Reading a nanobody interface with Immunity protein 74

The starting design is a 125-residue nanobody that sits against Immunity protein 74, from Bacillota, using its CDR2 and CDR3 loops. The target sequence may cover just one domain of that protein. All complexes here are modeled, and all binding outcomes are predictions drawn from them, not measurements.

Target: MKITGGSNYIKFDLENGYVLKANGEMLVGNKFAVYRDSMKFWEAPHQNEEITEAQIIDIIEKVKRNTSNGTVQILFD

Starting design: QVQLQESGGGLVQAGGSLRLSCAASGGTDSILIMGWFRQAPGKEREFVAASSLKDPTPYYADSVRGRFTISRDNAKNTVYLEMNSLKPEDTAVYYCAASKDWTVDPDDREVYGFWGQGTQVTVSS

A model of the two together, with the target as the first chain:
């Protein structure tokens, strides 16, 4: 899973054709806070599909496992 | 239309030091990450170091940690790589790279959308 973002958004690229863009904010100390209620729709070509709660939980668990590299701390509200 | 220009490469003896510079121009307000990659003959381009605009804590490849220092002058839109205790294994073309996005994987070359043309560093034994 590749994770990138800007000042007010984050993208979770599952590397299978599905990318989730969510809203959030950059915080002091190399942290990014994700607004969990913005985790709703896949990017094109899957923009008409809504992400399920099980998929949200899976992304969050994968992020927590991959934070050992420590470059940006991802926080979920 | 970000453009990156490296300088400071050359020939140096093992144990010596070099300082590389990379000046960015064109649309530089949007650059979040600048870094260095290198490519030795017959090898893939590999990560060396990166610096983020929002966090001064640098990131290093294990092979250079403790010997190389990345620093950034945001007023000049310039990143530096100070290379100390150079080894023949450090011989490569060094490329400056930049990204408009932050990433959790600054060692992933695919994150970087902008690249310089490279500067040769040769470390003789």
């Amino acid at each position: 899973m590749k994770i990138t973002g800007g000042s007010n958004y984050i993208k979770f690229d599952l590397e299978n054709g599905y990318v989730l863009k969510a809203n959030g904010e950059m915080l002091v100390g190399n942290k990014f806070a994700v607004y969990r209620d913005s985790m709703k729709f896949w990017e094109a070509p899957h923009q008409n599909e809504e992400i399920t709660e099980a998929q949200i939980i899976d992304i969050i668990e994968k992020v927590k496992r991959n934070t050992s590299n420590g470059t940006v701390q991802i926080l979920f509200d | 239309q970000v453009q990156l220009q490296e300088s400071g490469g050359g020939l140096v003896q093992a144990g010596g030091s070099l300082r590389l510079s990379c000046a960015a121009s064109g649309g530089t307000d949007s650059i979040l990450i600048m870094g260095w990659f290198r490519q030795a003959p017959g090898k893939e381009r590999e990560f060396v170091a990166a610096s983020s605009l929002k966090d001064p804590t640098p990131y290093y490849a294990d092979s250079v940690r403790g010997r190389f220092t990345i620093s950034r002058d945001n007023a000049k839109n310039t990143v530096y790589l100070e290379m100390n205790s150079l080894k023949p294994e450090d011989t490569a073309v060094y490329y400056c790279a930049a990204s408009k996005d932050w990433t959790v994987d600054p060692d992933d070359r695919e994150v970087y959308g902008f690249w310089g043309q490279g500067t040769q560093v040769t470390v003789s034994s």

Residues are numbered sequentially along each chain, not by an antibody scheme. In CDR3, Trp102 lies among the target's Ile3, Thr4, Gly5, Gly6, Ile10, Met26, Phe32, Val72 and Ile74. The backbones of Trp102 and Val104 hydrogen-bond to the target strand at Gly5 and Ile3, while Asp108 and Glu110 form salt bridges with the target's Lys2. In CDR2, Lys54, Asp55 and Tyr59 meet the target's Met26, Asn30 and Thr71, respectively. Each variant is built on, and compared with, the best design so far, called the incumbent.

The first variant changes Trp102 to Tyr. Besides its broad packing, the tryptophan side chain hydrogen-bonds to the target backbone at Gly5 and Gly6. The change sharply lowers the binder's predicted affinity, and the starting design stays. No reliable bound arrangement emerges, so the new contacts are unknown. Plausibly the smaller ring underfills the site and brings a hydroxyl into nonpolar surroundings.

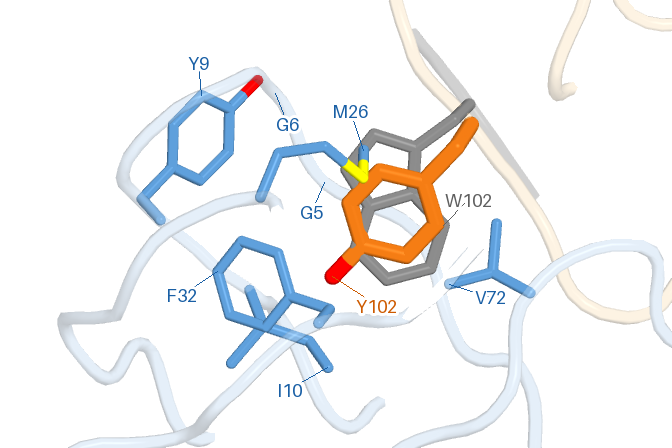
Trp102 to Tyr, with the old side chain gray, the new one orange, and target residues, including Gly5, Ile10, Met26 and Phe32, blue. Only one of the repeated predictions is pictured each time, with dashes for its possible hydrogen bonds; only those that persist from model to model count as bonds in the text.

Next comes Trp102 to Phe, replacing the same indole that spans the target's glycines and hydrophobic side chains. This variant is predicted to bind less avidly than the incumbent and is set aside. Its placement is again uncertain. Phenylalanine has neither the indole's area nor its NH donor, and either could matter.

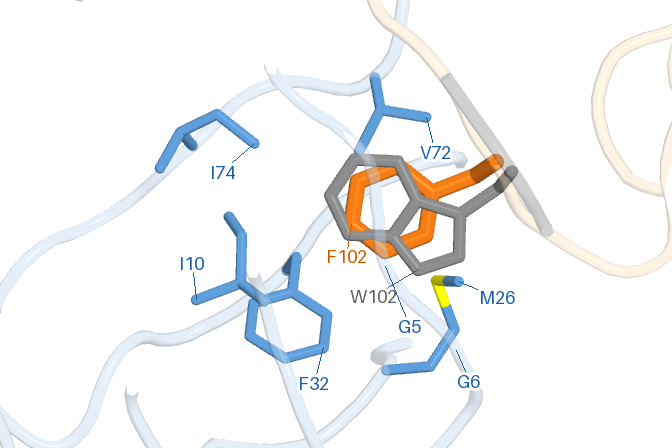
Trp102 to Phe beside the target's Ile10, Met26, Phe32 and Ile74.

In CDR1, Ile31 to Leu alters a residue with no consistent target contact. Once it is introduced, the modeled interaction strengthens, and this variant becomes the incumbent. Leucine makes no lasting contact either, but in CDR2, Thr57 gains a hydrogen bond to the target's Asn30 while Asp55 stops packing against it. The effect may be indirect, through how the loops settle, since no contact at position 31 explains it.

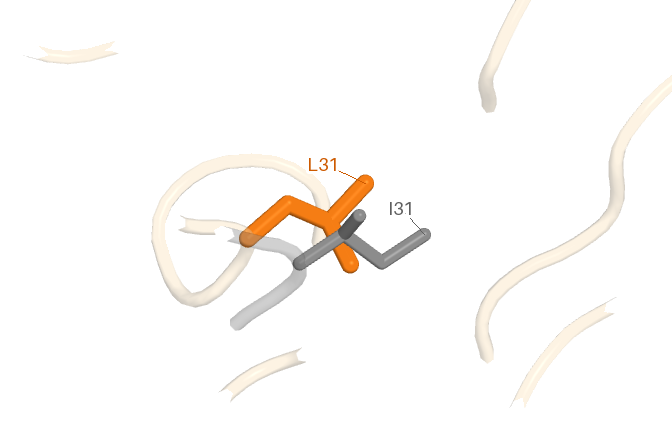
Ile31 to Leu, with no target residue near enough to draw.

Trp102 to Phe is now tried alongside Leu31, with the tryptophan's contacts as before. According to the model, it likely diminishes binding, so tryptophan stays. This time the ring can be placed: it keeps much of the packing, and the main-chain bond to the target's Gly5 survives. Gone are the contacts with the target's Ile3 and Ile74 and the side-chain hydrogen bonds, suggesting that both the indole's reach and its donor help.

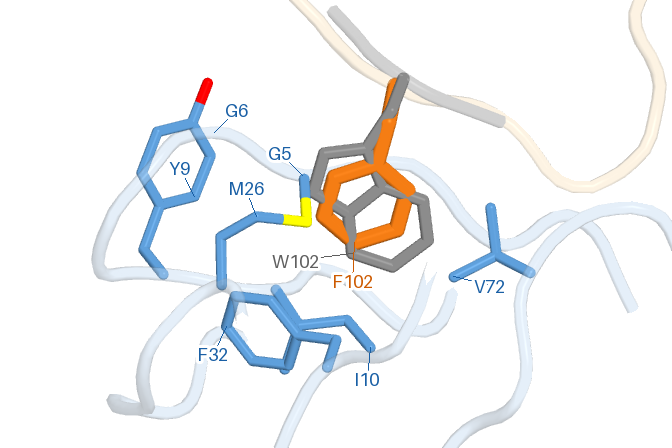
Trp102 to Phe near the target's Gly5, Gly6, Ile10 and Val72.

One position earlier in CDR3, Asp101 to Leu replaces a carboxylate that hydrogen-bonds to the target's Tyr9. Predicted binding is better under this substitution, and it joins Leu31 in the incumbent. Leucine gives up the hydrogen bond and packs against the target's Thr4. Covering this part of the strand seems to be worth more than the short aspartate's polar contact.

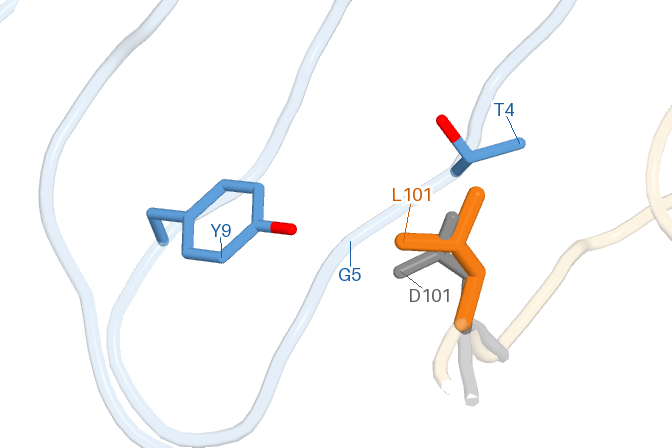
Asp101 to Leu with the target's Thr4, Gly5 and Tyr9.

Asp108 to Ser changes one of the CDR3 acids paired with the target's Lys2. The model says this weakens the interface, and aspartate is retained. Serine, short and uncharged, holds no persistent contact with the target. The lost salt bridge is the likely cost, even with Glu110 still available to the lysine.

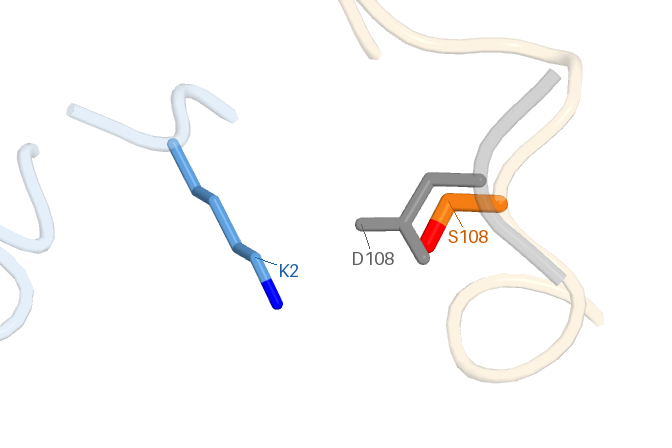
Asp108 to Ser and the target's Lys2.

Trp102 to Glu puts an acid where the indole packs on the hydrophobic patch and, in this incumbent, hydrogen-bonds to the backbone of the target's Gly6. The change greatly decreases computed affinity and is dropped. The binder docks differently, and the residue keeps only its main-chain bond to the target's Gly5. A carboxylate is costly to strip of water, and this nonpolar site probably offers it little in return.

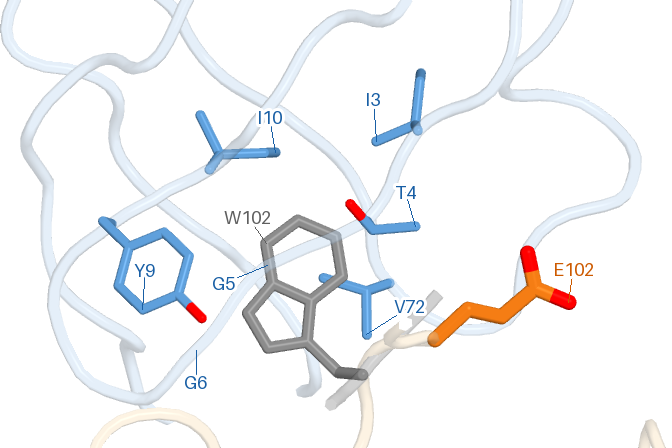
Trp102 to Glu near the target's Ile3, Gly5, Tyr9 and Ile10.

The next variant combines Leu101 to Glu with Asp107 to Asn. Leu101 rests on the target's Thr4, while Asp107 has no regular partner on the target. This variant is expected to bind far more avidly than the incumbent, and both substitutions are carried forward. Glu101 packs on the target's Thr4, Gly5 and Tyr9, hydrogen-bonds to Tyr9 and forms a salt bridge with Lys11. Asn107 stays out of steady contact, and the binder's Asp55 loses a bond to the backbone of the target's Asn30. Glutamate's extra methylene may let it combine packing with polar bonds that aspartate cannot fully reach. However, removing the charge at 107 could also help, and neither substitution is tested alone.

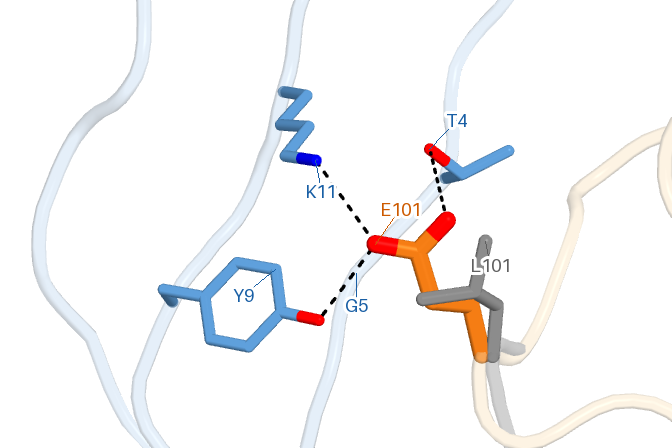
Leu101 to Glu with the target's Thr4, Gly5, Tyr9 and Lys11.

In CDR2, the substitution is Asp55 to Ser. The aspartate now hydrogen-bonds to the backbone of the target's Gly29, and its own backbone bonds to the target's Asn30. With serine introduced, the predicted interaction weakens, so the incumbent stands. Serine merely packs against Asn30, and the binder's Thr57 also loses its bond to that residue. The aspartate probably helps organize a small polar network along this target loop.

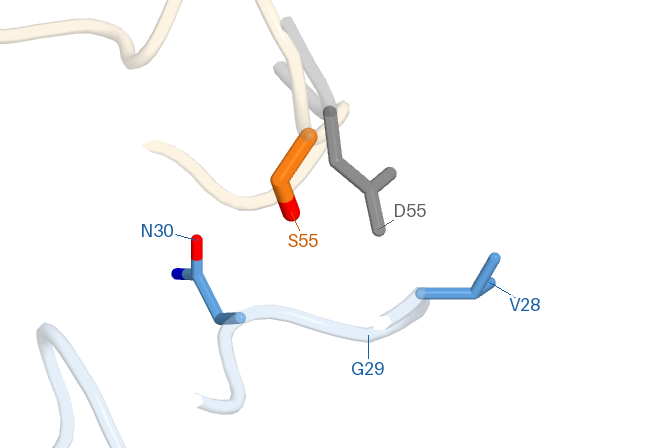
Asp55 to Ser beside the target's Val28, Gly29 and Asn30.

Trp102 to Ile swaps the indole, with its wide packing and bonds to the target's Gly5 and Gly6, for a branched aliphatic group. From what the model says, this likely diminishes binding severely, and it is not kept. The complex cannot be placed with confidence. Hydrophobicity alone appears insufficient at a site that may need a broad, flat ring.

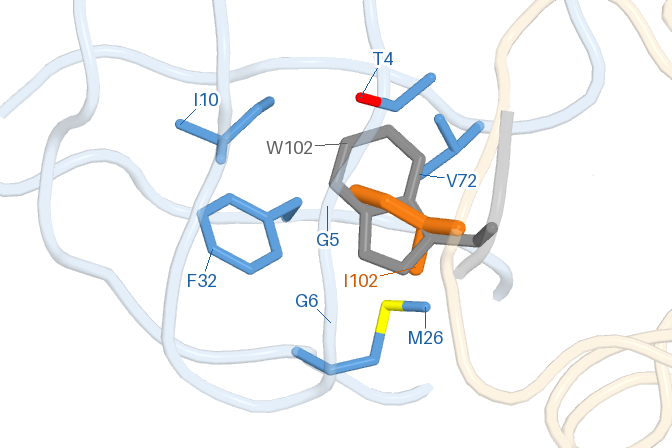
Trp102 to Ile near the target's Gly5, Ile10, Met26 and Phe32.

Ser52 to Phe replaces a CDR2 hydroxyl that hydrogen-bonds to the target's Asn30. Under this substitution, predicted binding is essentially unaffected, and the incumbent keeps serine. The phenyl ring packs on the target's Asn30, Thr71 and Val72. New packing may roughly repay the lost hydrogen bond, so touching more of the target need not be a gain.

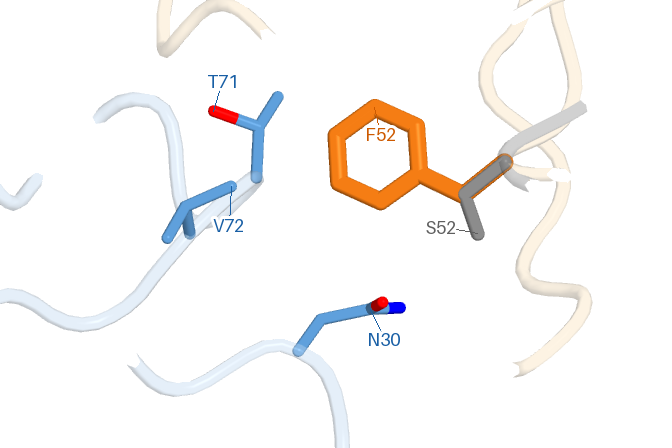
Ser52 to Phe with the target's Asn30, Thr71 and Val72.

Also in CDR2, Tyr59 to Ile changes a residue that packs on the target's Thr71 and now hydrogen-bonds to its backbone. The model says the interface weakens, and tyrosine remains. Isoleucine still rests on Thr71 but cannot make the bond, and the link between the binder's Thr57 and the target's Asn30 disappears. A smaller side chain may support this edge of the interface less well.

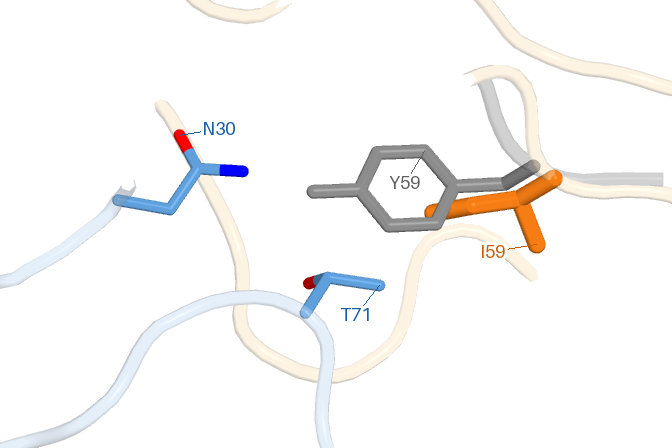
Tyr59 to Ile near the target's Asn30 and Thr71.

Back in CDR3, Asp105 to Trp enlarges a residue that only grazes the target's Thr71. The change decreases the binder's predicted affinity and is discarded. Tryptophan packs on the target's Asn69 and Gly70. The binder's Val104 gains packing on Gly70 and a main-chain bond with Thr71, and Asp55 gains packing on the target's Asn30, but Tyr59 loses its bond to Thr71. The rearrangement may cost more than the added contacts return.

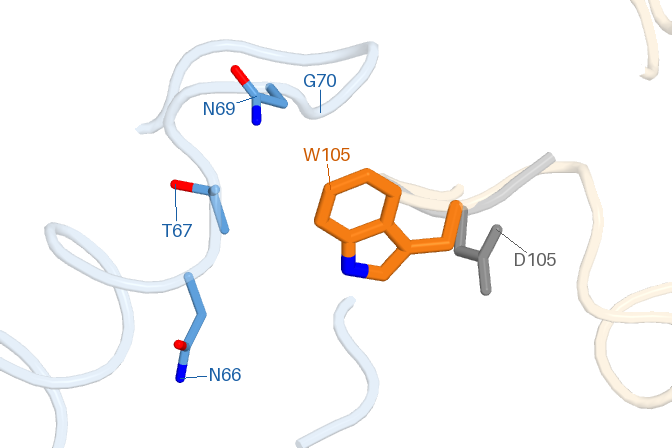
Asp105 to Trp with the target's Asn66, Thr67, Asn69 and Gly70.

Asp105 to Ile replaces the same aspartate, with its slight touch on the target's Thr71. This variant is predicted to bind much less avidly than the incumbent, which stays. Isoleucine just brushes the target's Asn69 and Gly70. Neighbors shift: the binder's Thr57 gains contact with the target's Thr71, and Val104 with Thr71 and Ile74, while Tyr59 again loses its hydrogen bond and Leu32 leaves the target's Gly6. Aspartate may help shape CDR3 in a way neither hydrophobic residue can, though the contacts do not explain the size of this drop.

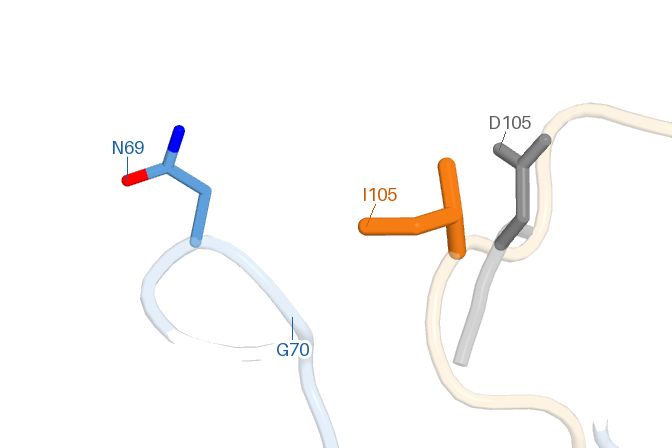
Asp105 to Ile beside the target's Asn69 and Gly70.

Tyr59 to Asn puts a small amide in place of the ring that packs on and bonds to the target's Thr71. Once it is introduced, the modeled interaction weakens, and the variant is passed over. Asparagine hardly reaches Thr71. The binder's Asp55 and Thr57 lose their bonds to the target's Gly29 and Asn30, although Asp55 gains packing on Asn30. Polarity without reach seems a poor substitute for tyrosine.

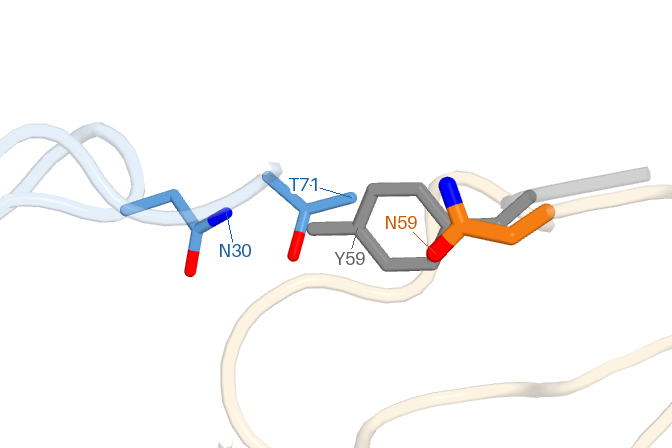
Tyr59 to Asn with the target's Asn30 and Thr71.

Val104 to Phe alters a CDR3 residue that packs on the target's Ile3 and Thr67 and hydrogen-bonds through its backbone to Ile3 and Thr71. The model indicates a large loss of binding, so valine stays. Phenylalanine keeps the Ile3 contacts but trades those with Thr67 and Thr71 for packing on the target's Ser68, Val72 and Ile74. The binder's Asp55, Thr57 and Tyr59 each lose a hydrogen bond. The ring is probably too bulky, shifting the fit enough to disturb CDR2.

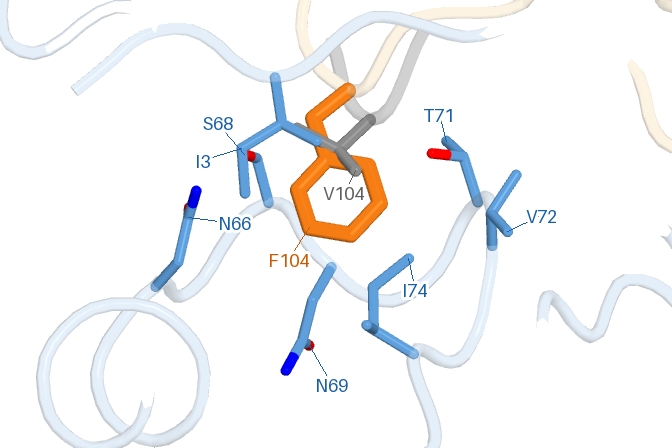
Val104 to Phe among the target's Ile3, Ser68, Val72 and Ile74.

Tyr59 to Trp offers a larger ring in place of the tyrosine bonded to and resting on the target's Thr71. Predicted binding is about the same, and the incumbent is unchanged. Tryptophan packs on Thr71 without the hydrogen bond, and the rest of the CDR2 network holds. Taken with isoleucine and asparagine, this suggests that aromatic bulk matters more here than that particular bond.

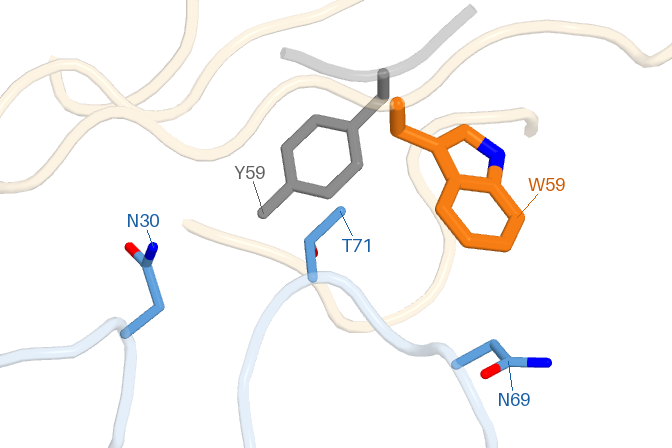
Tyr59 to Trp near the target's Asn30, Asn69 and Thr71.

Pro106 to Lys replaces a rigid CDR3 residue that packs against the target's Thr71. The model says this greatly weakens the interface, and proline is kept. Lysine still touches Thr71, but the binder's Leu32 loses the target's Gly6, Thr57 loses Asn30, and Asp55 exchanges its bond to Gly29 for one to Asn30. Proline likely holds the loop in shape, and a positive charge may also compete for the acids that serve the target's Lys2.

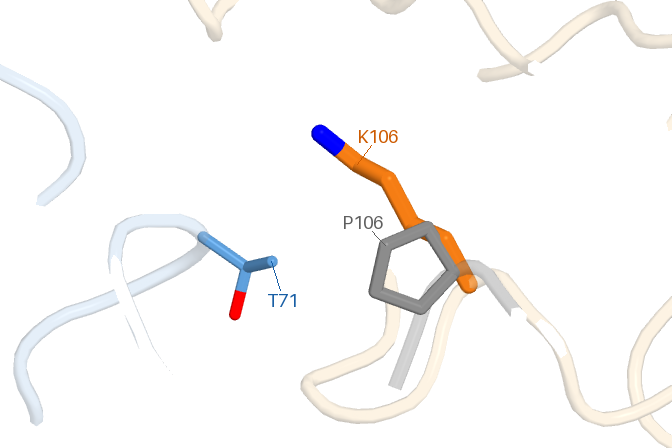
Pro106 to Lys and the target's Thr71.

The best design overall carries Ile31 to Leu, Asp101 to Glu (by way of leucine) and Asp107 to Asn. It is predicted to bind far better than the starting design, and its interface is modeled with confidence.

Final design: QVQLQESGGGLVQAGGSLRLSCAASGGTDSLLIMGWFRQAPGKEREFVAASSLKDPTPYYADSVRGRFTISRDNAKNTVYLEMNSLKPEDTAVYYCAASKEWTVDPNDREVYGFWGQGTQVTVSS

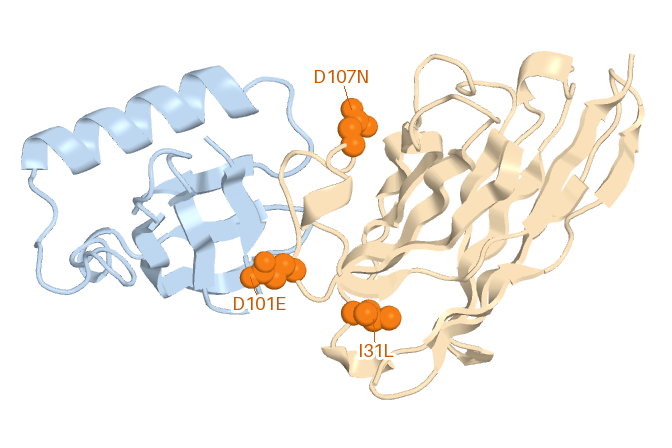
The whole final complex, with the target pale blue, the binder pale orange and the side chains that differ from the start as orange spheres.

Against this target, the predictions favor a CDR3 that pairs with the strand at the target's Ile3 and Gly5 and sets Trp102 into the hydrophobic patch around its Ile10, Met26 and Phe32. Compact Val104 and rigid Pro106 suit the neighboring positions. Acids are favored toward the target's lysines: Asp108, accompanied by Glu110, at Lys2, and Glu101 at Tyr9 and Lys11, though Glu101 is supported only together with Asn107. In CDR2, the models favor Asp55 at the target's Gly29 and Asn30 and a large aromatic at 59 against its Thr71, while 52 accepts serine or phenylalanine. Leucine is preferred at 31, apparently indirectly. The predictions argue against smaller or charged residues at 102, bulk at 104, hydrophobic replacements for Asp105, lysine at 106, serine at 55 or 108, and small side chains at 59.